Sequence Changes at a Strand-and-Loop Face of a DUF1934 Domain Protein

The target is a DUF1934 domain-containing protein from the Cyanobacteriota/Melainabacteria group, and the site considered here poses a mixed chemical problem. Its floor is a set of strands rich in aromatic and aliphatic side chains, which favor greasy partners. Around that floor lie acidic and basic side chains, and loops whose exposed backbone can form hydrogen bonds. A binder must therefore bury hydrophobic surface without leaving charged or polar groups unsatisfied. The binder is a minibinder of 65 residues. Every structure and every binding effect described below is computed; none has been measured.

Target sequence: MDPVSDLKKLKRSVYIDVCHTQSLNGMDPVEIEEDVEGALYQVDPQTYILAFDSDLNGRKVTTTVKVGQDTVSLVKIGDVHSRQTFAVDQWLASQFFYGGGSIVCRNFTKKLDYVLTPDGGLIEVLYELWSGDTHLGYFNLELFIR

Starting binder sequence: NIDDFIREMLDKFPEEFQKKILRRSKEYTEKHGISFKDFLFKIGFFVMFNGANEKRMDKFLDKLK

This is the structural model for those sequences.
């Protein structure tokens, strides 16, 4: 039995409004919005995977979001490569990869809310990011899936 | 290595745009008395979150004053 084939049976094409707010320490917030097409997979009754592509000046980034059990996992692969895991009131890892290695940061999630059905919904993650003792800033990711 | 990270993130842009990022960053950090390298580290994360998008980076640079 092919696990990828099983996911395709639960797959739904969706549109995603992505709003990413970045408040680098000591600076005014920058809000970045995208409207993209992607796929929403229900893995089990409590777990979803959302996947979508962004085209950044001809540079592709594939984003995969796994949501369930009060946890959000965010993976970006392509022009940039990162892996982040979020859970409210927990210090977890954010890894950012480059050709010569990686930067491993700590994140602390202040808000993690989601409401999802097979037809879509909303995901919101508000977190801060630290590299060692350096506070990098506050970040909010909102995904509206329809 | 932080220096390598910064270099690689900047290298994603055309050379003339890299010069713009460095010039604007130097002007801003000298005016406000903050570390140039620490600021470029944050620029690196901006690139990690936004990609090498010149329009988005221009918007960010314009907000530096």

In the starting model, the center of the interface is the binder's helix 3. There F41 lies against the target's I103, S131 and L136, F45 against F96, C105, L129 and L136, and F49 against F96, L129 and F139. On helix 1, F5 covers the target's Y98 and I103, E8 bonds to the backbone of G99, and K12 forms a salt bridge with D79. On helix 4, R56 pairs with the target's E34 and F60 rests on M27. This design is the first incumbent, against which substitutions are compared.

The first step, K to I at position 42 with A to F at position 52, compared with the incumbent, is predicted to preserve affinity for the target, so the incumbent stays. K42, on helix 3, gives the backbone of the target's N25 a hydrogen bond; I42 instead makes nonpolar contact with L24, N25 and M27. F52, in a loop, finds no lasting partner. The pose also shifts, and K12 loses its contacts with the target's R59 and D79. The new greasy contact may simply offset the lost polar ones.

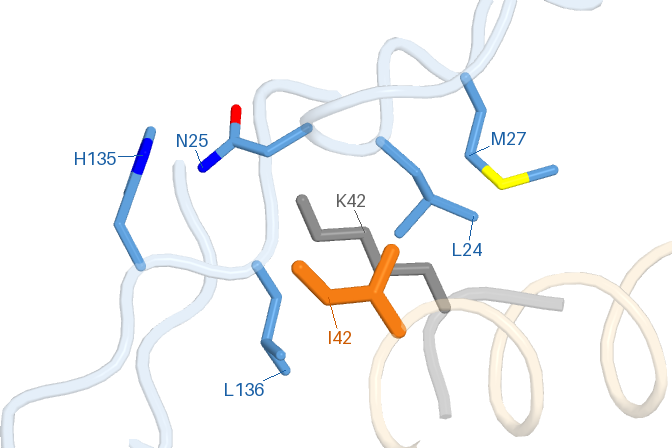
Close-up of K to I at position 42, with the old side chain in gray, the new one in orange and the target's L24, N25, M27, H135 and L136 in blue. The close-ups each come from a single predicted structure, whose polar contacts are dashed; only those that persist from model to model count as bonds in the text.

Provided E to P at position 8 and K to E at position 42 are present, the binder's hold on the target is predicted to loosen, and the pair is dropped. E8, on helix 1, lies against the target's Y98 and bonds to the backbone of G99; P8 has no lasting contact. E42 only grazes L24, N25 and L136, and the bond from K42 to the backbone of N25 is gone. Proline's side chain cannot form the hydrogen bond that glutamate's did, which probably contributes, though the two substitutions are not separated.

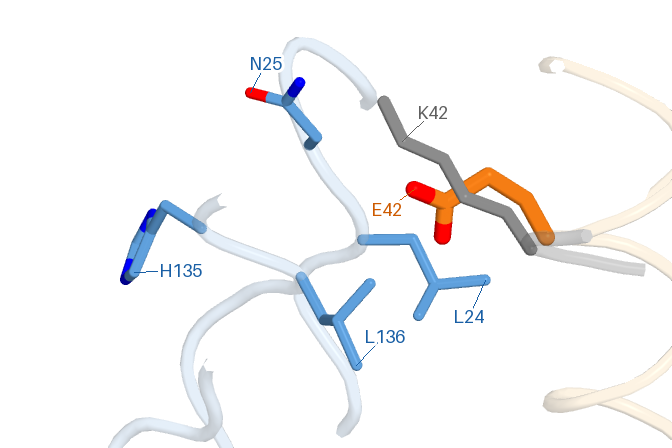
Close-up of K to E at position 42, with the target's L24, N25, H135 and L136.

After F to V at position 45 and M to Q at position 48, both on helix 3, the binder is predicted to bind tighter, and this version becomes the incumbent. V45 is smaller and keeps only light contact with the target's L24, L129 and L136. Q48 still covers F96, gives up V80, and adds a side-chain hydrogen bond to the backbone of F97. Nearby, F5 now reaches F96 and F41 reaches C105. A plausible reason is that glutamine satisfies a polar backbone group that methionine could not, but the pair shares the credit.

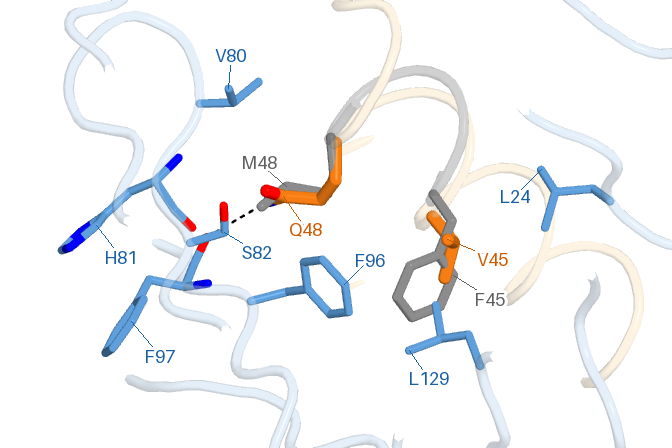
Close-up of F to V at position 45 and M to Q at position 48, with the target's L24, V80, H81, S82, F96, F97 and L129.

N to F at position 50 and R to Y at position 56, compared with the incumbent, are predicted to preserve affinity for the target; the incumbent is kept. N50, on helix 3, holds the target's Q22 by a hydrogen bond, whereas F50 lies against H20 and I32. Y56, on helix 4, keeps contact with I32 and bonds to E34. The pose shifts, and both K42's bond to the backbone of N25 and F46's contacts with L24 and M27 disappear. These losses may cancel what the added aromatic surface brings.

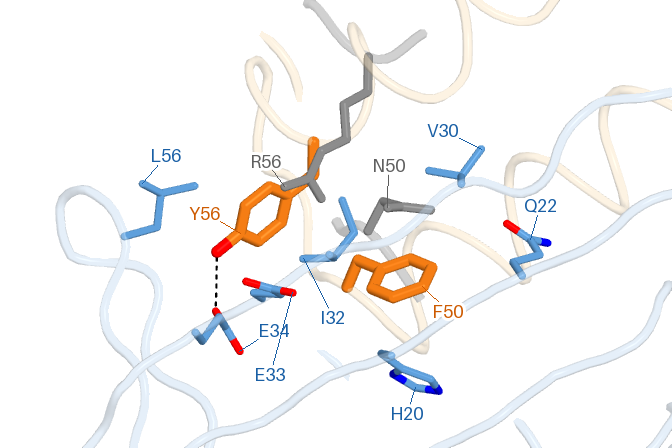
Close-up of N to F at position 50 and R to Y at position 56, with the target's H20, Q22, V30, I32, E33, E34 and L56.

Provided Q to G at position 48 and N to E at position 53 are present, the binder's hold on the target is predicted to loosen greatly, and the incumbent stands. Q48 had covered the target's F96 and bonded to the backbone of F97. G48 has no side chain to do either, and offers only a backbone hydrogen bond to Y98. In the neighboring loop, E53 gains a salt bridge with R59, yet this evidently does not compensate. On helix 1, D4 loses Y98 and E8 loses its bond to G99. The missing side chain at 48 is a likely cause, not an isolated one.

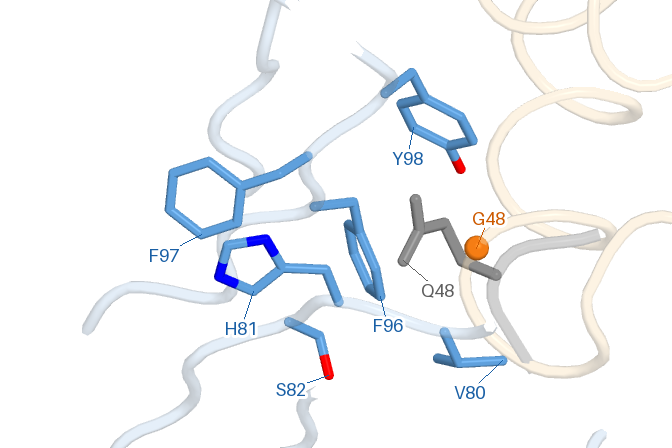
Close-up of Q to G at position 48, with the target's V80, H81, S82, F96, F97 and Y98.

After F to H at position 5 and I to N at position 43, the binder is predicted to bind far more loosely, and neither substitution is carried forward. In the incumbent, F5 on helix 1 covers the target's F96, Y98 and I103, while I43 on helix 3 only brushes M27. The variant's model is too uncertain for its new contacts to be read. Histidine is smaller and more polar than phenylalanine, so it may suit this aromatic and aliphatic patch poorly.

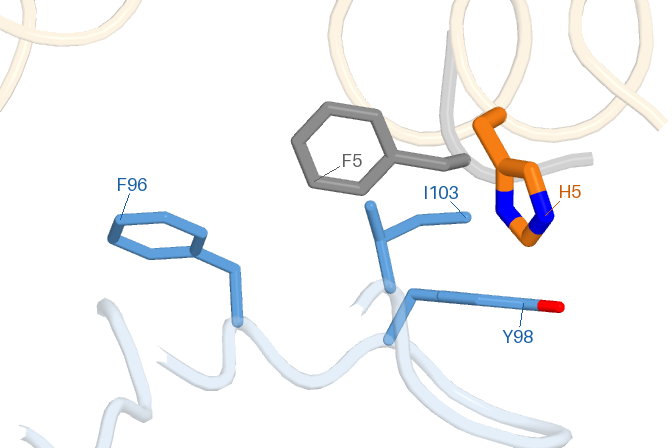
Close-up of F to H at position 5, laid onto the earlier design's pose, with the target's F96, Y98 and I103.

F to R at position 49 and F to V at position 60, compared with the incumbent, are predicted to reduce affinity for the target by a large margin; the incumbent remains. F49, on helix 3, lies among the target's H20, Q22, F96 and F139. R49 bonds to Q22 and Y127 and still touches F139, but loses F96. V60, on helix 4, keeps contact with M27. K12 also loses its salt bridge with D79. Burying a positive charge among aromatic side chains probably costs more than the new hydrogen bonds return.

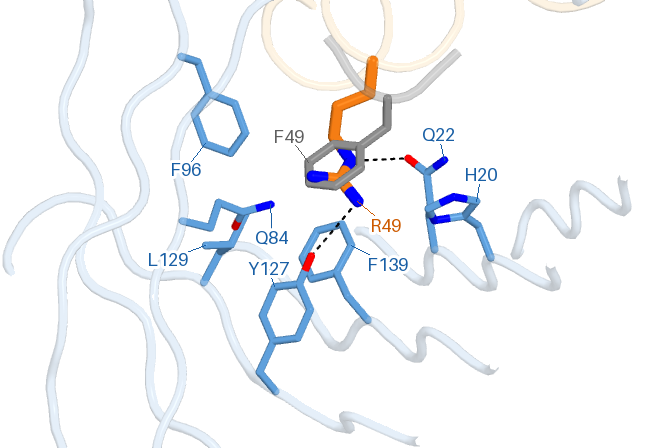
Close-up of F to R at position 49, with the target's H20, Q22, Q84, F96, Y127, L129 and F139.

Provided F to K at position 41 and V to F at position 47 are present, the binder's hold on the target is predicted to loosen greatly, and the pair is set aside. F41, on helix 3, sits against the target's I103, C105, S131 and L136; V47 only skims V80. No dependable arrangement of the variant emerges, so its contacts cannot be described. Lysine's charge is a poor match for the largely nonpolar surface that F41 covers, which is a reasonable but untested explanation.

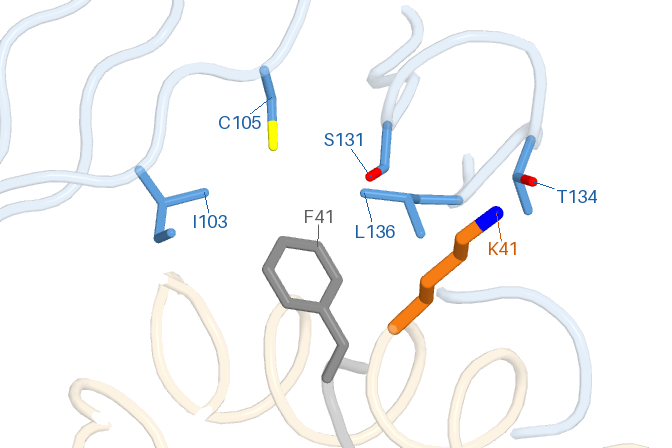
Close-up of F to K at position 41, laid onto the earlier design's pose, with the target's I103, C105, S131, T134 and L136.

After K to L at position 12 and K to Y at position 63, the binder is predicted to bind more loosely, so the incumbent is retained. K12, on helix 1, forms a salt bridge with the target's D79 and bonds to its backbone; L12 hardly meets that residue. K63, on helix 4, forms a salt bridge with D28, while Y63 only lies against it. Both substitutions remove a positive charge facing an aspartate, and that shared loss probably matters.

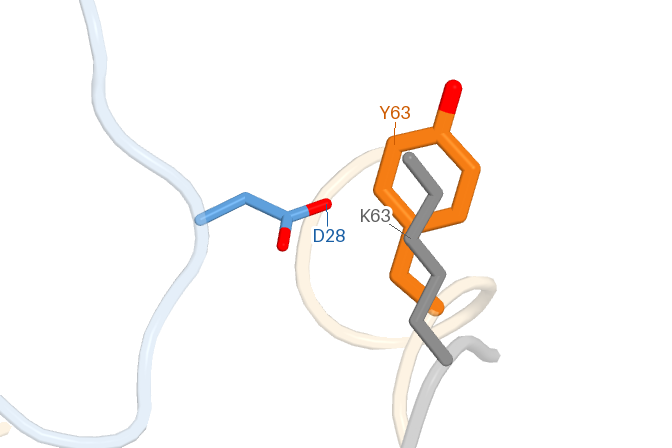
Close-up of K to Y at position 63, with the target's D28.

F to L at position 5 and N to H at position 50, compared with the incumbent, are predicted to reduce affinity for the target substantially, and are not kept. L5 holds on to the target's Y98 and I103 but loses F96. H50 keeps the hydrogen bond to Q22 and adds contact with H20 and I32. Elsewhere, F41 loses C105 and F46 loses L24 and M27. Leucine lacks the aromatic ring of phenylalanine, which may weaken the match to F96, although the pair leaves the blame undivided.

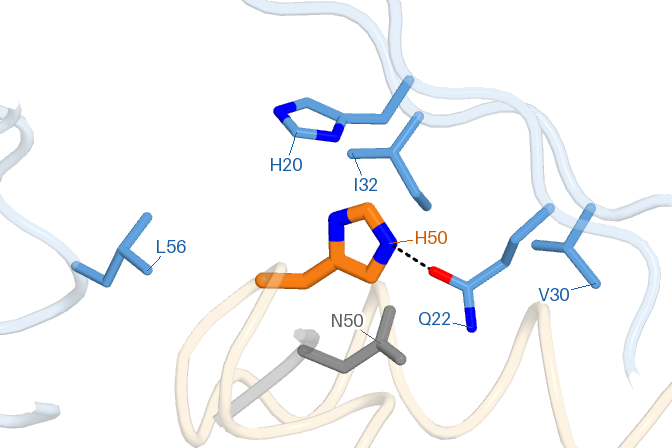
Close-up of N to H at position 50, with the target's H20, Q22, V30, I32 and L56.

Provided F to S at position 49 and N to W at position 50 are present, the binder's hold on the target is predicted to stay about the same, and the incumbent is unchanged. S49 only lightly touches the target's H20, K76 and F139, giving up most of what F49 covered. W50, by contrast, spreads over H20, T21, Q22, V30 and I32. The pose shifts as well. The large aromatic surface of tryptophan may make up for the small, polar serine beside it.

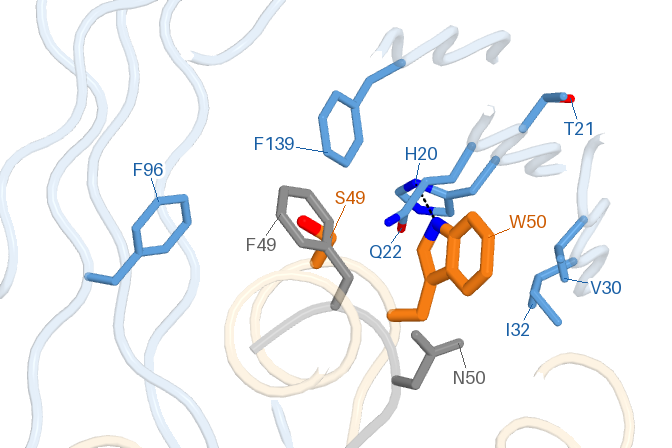
Close-up of F to S at position 49 and N to W at position 50, with the target's H20, T21, Q22, V30, I32, F96 and F139.

After K to N at position 12 and F to I at position 46, the binder is predicted to bind far more loosely, and the incumbent survives. N12 has a backbone hydrogen bond to the target's R59 but loses both the salt bridge with D79 and the bond to its backbone. I46, on helix 3, stays against L24 and gives up M27. Asparagine is uncharged, so it cannot replace lysine opposite D79; how much the smaller side chain at 46 adds to the loss is unknown.

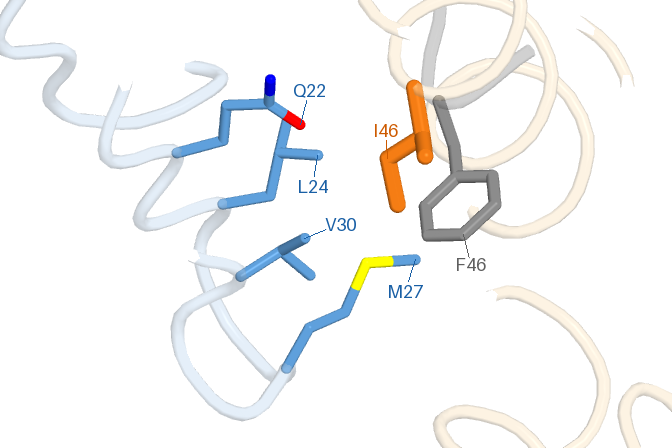
Close-up of F to I at position 46, with the target's Q22, L24, M27 and V30.

I to M at position 2 and D to E at position 4, compared with the incumbent, are predicted to preserve affinity for the target, and the incumbent is left as it is. I2 barely meets the target's I103, and M2 has no lasting contact. E4 lies against Y98 just as D4 does. Both positions are at the start of helix 1, and the exchange at position 4 keeps the negative charge, so little changes at the interface.

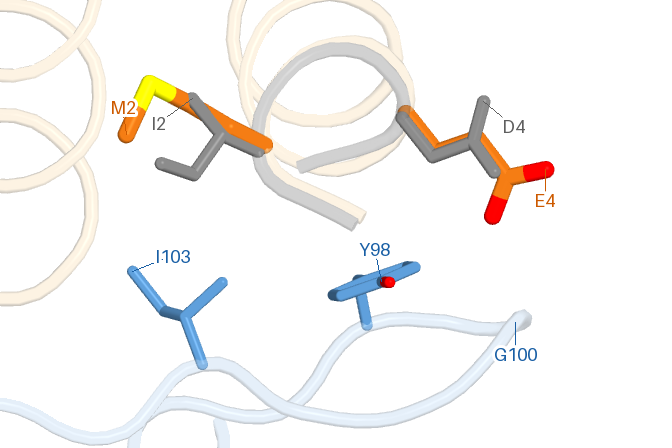
Close-up of D to E at position 4 and I to M at position 2, with the target's Y98, G100 and I103.

Provided K to L at position 12 and K to R at position 42 are present, the binder's hold on the target is predicted to loosen, and the pair is rejected. L12 again has only slight contact with the target, at D79 and V80. R42 keeps the side-chain hydrogen bond to the backbone of N25, though not the contact with L24. Since arginine preserves the charge at 42, the loss of lysine's charge at 12 is the likelier cause, without being proven.

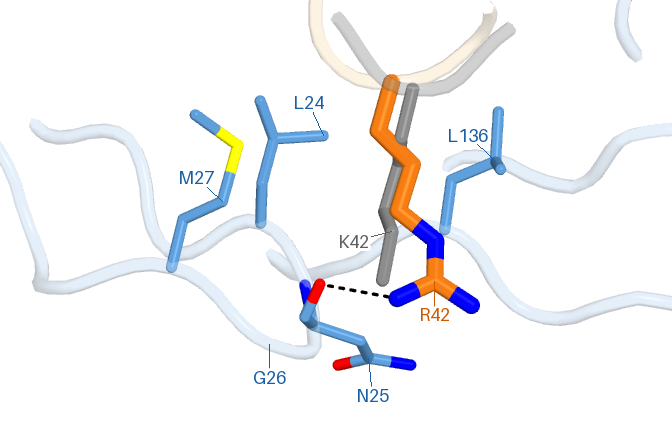
Close-up of K to R at position 42, with the target's L24, N25, G26, M27 and L136.

After F to R at position 41 and F to W at position 60, the binder is predicted to bind far more loosely, and the incumbent persists. The model again settles on no trustworthy pose, so only the earlier contacts are known: F41 against the target's I103, C105, S131 and L136, and F60 against M27. As with lysine, a positive charge at 41 probably fits this mostly nonpolar surface badly. The part played by W60 cannot be judged.

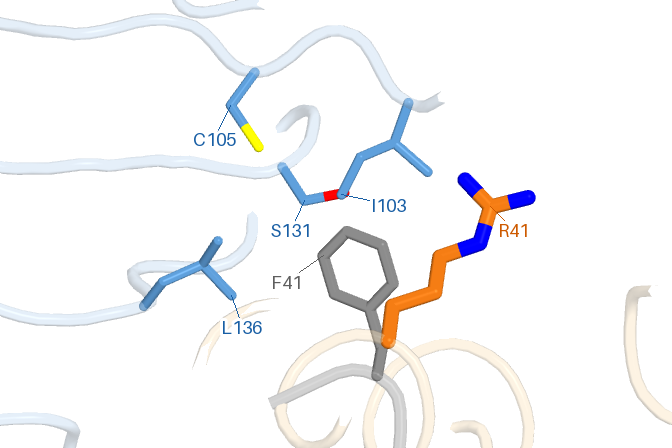
Close-up of F to R at position 41, with the target's I103, C105, S131 and L136.

I to V at position 43 and N to F at position 50, compared with the incumbent, are predicted to enhance affinity for the target, and the pair is carried forward as the new incumbent. F50 covers the target's H20, Q22 and I32, where N50 had made only a hydrogen bond to Q22. V43 has no lasting contact. The pose shifts: K12 regains a backbone hydrogen bond to R59, while K42 loses its bond to N25. The added aromatic surface at 50 is a plausible source of the gain, but the same residue paired with Y56 brought none.

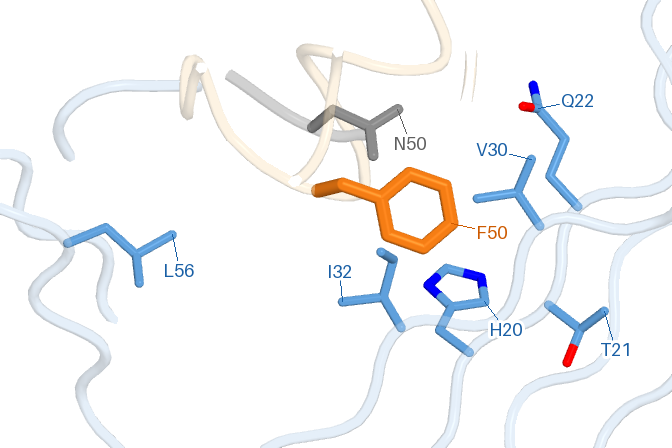
Close-up of N to F at position 50, with the target's H20, T21, Q22, V30, I32 and L56.

Provided K to M at position 12 and R to K at position 24 are present, the binder's hold on the target is predicted to loosen greatly, and the incumbent holds its place. M12 keeps the backbone hydrogen bond to the target's R59 and lies against D79, but the salt bridge and the side-chain bond to the backbone of D79 are gone. Position 24, on helix 2, has no lasting contact before or after. Methionine has length but no charge, which again suggests that the charge at 12 matters.

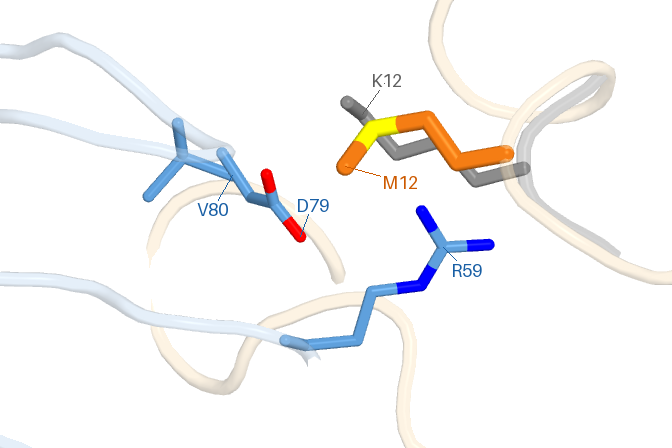
Close-up of K to M at position 12, with the target's R59, D79 and V80.

After F to N at position 50 and R to Q at position 56, the binder is predicted to bind far more loosely, and the incumbent keeps its F50 and R56. N50 recovers the hydrogen bond to the target's Q22 and still touches I32, but leaves H20. Q56 just grazes V30 and I32, whereas R56 had held I32 and L56 and formed a salt bridge with E34. Neutral glutamine cannot form that salt bridge; the lost aromatic surface at 50 may contribute too.

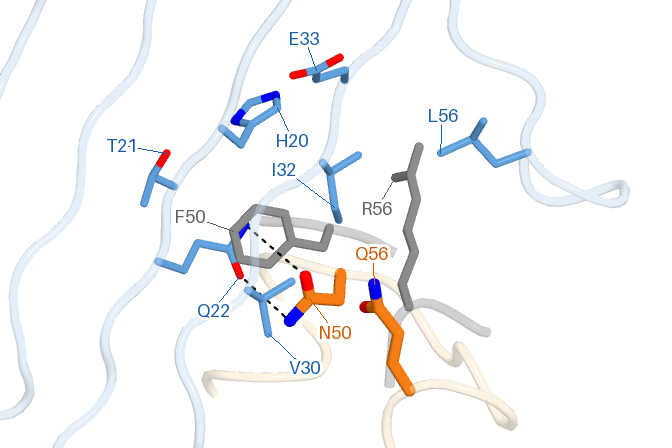
Close-up of F to N at position 50 and R to Q at position 56, with the target's H20, T21, Q22, V30, I32, E33 and L56.

F to I at position 49 and K to A at position 63, compared with the incumbent, are predicted to enhance affinity for the target, and this version becomes the incumbent. I49 keeps the target's F96 and F139 but gives up H20, Q84 and L129. A63 stays against D28 and shares a backbone hydrogen bond with it, while losing V30. V45 now reaches F96 and L136. The smaller I49 remains nonpolar, as its surroundings favor, but the contacts alone do not explain why the pair improves on its predecessor.

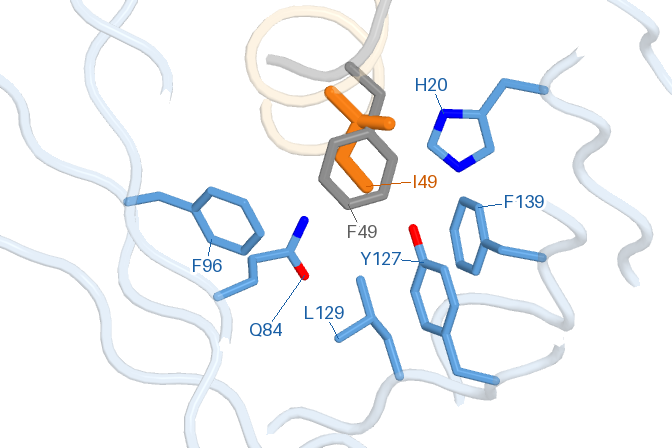
Close-up of F to I at position 49, with the target's H20, Q84, F96, Y127, L129 and F139.

The best design overall is this incumbent, which combines V at positions 43 and 45, Q at 48, I at 49, F at 50 and A at 63, and is predicted to bind far more tightly than the starting design.

Final binder sequence: NIDDFIREMLDKFPEEFQKKILRRSKEYTEKHGISFKDFLFKVGVFVQIFGANEKRMDKFLDALK

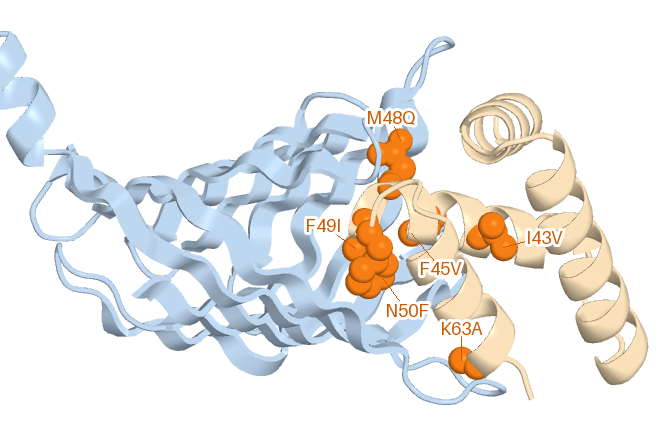
The whole final complex, with the target in pale blue, the binder in pale orange and the side chains that differ from the start as orange spheres.

Taken together, the predictions favor a binder that answers each part of this site in kind. Opposite the target's F96, Y98 and I103, position 5 appears to need phenylalanine, since histidine and leucine both appear in much weaker pairs. Position 41, facing I103, S131 and L136, is well served by phenylalanine, and lysine or arginine there is best avoided. Position 49 suits a nonpolar side chain: isoleucine belongs to a favorable pair and arginine to a very poor one, while serine was tolerated only alongside tryptophan at 50. Position 50 favors a broad aromatic side chain over H20, Q22 and I32, though its benefit depends on what accompanies it.

The polar rim asks for more specific partners. Position 12 calls for lysine opposite D79, as every pair that replaced it, with leucine, asparagine or methionine, is predicted to weaken binding. Position 48 favors glutamine, which covers F96 and bonds to the backbone of F97, and glycine should be avoided. Position 56 suits arginine facing E34; tyrosine may serve, but glutamine looks risky. Position 8 probably benefits from glutamate near Y98 and G99. Position 42 tolerates isoleucine but probably not glutamate, and position 63 does not strictly require its lysine. Because substitutions came in pairs, these preferences remain inferences to be tested one residue at a time.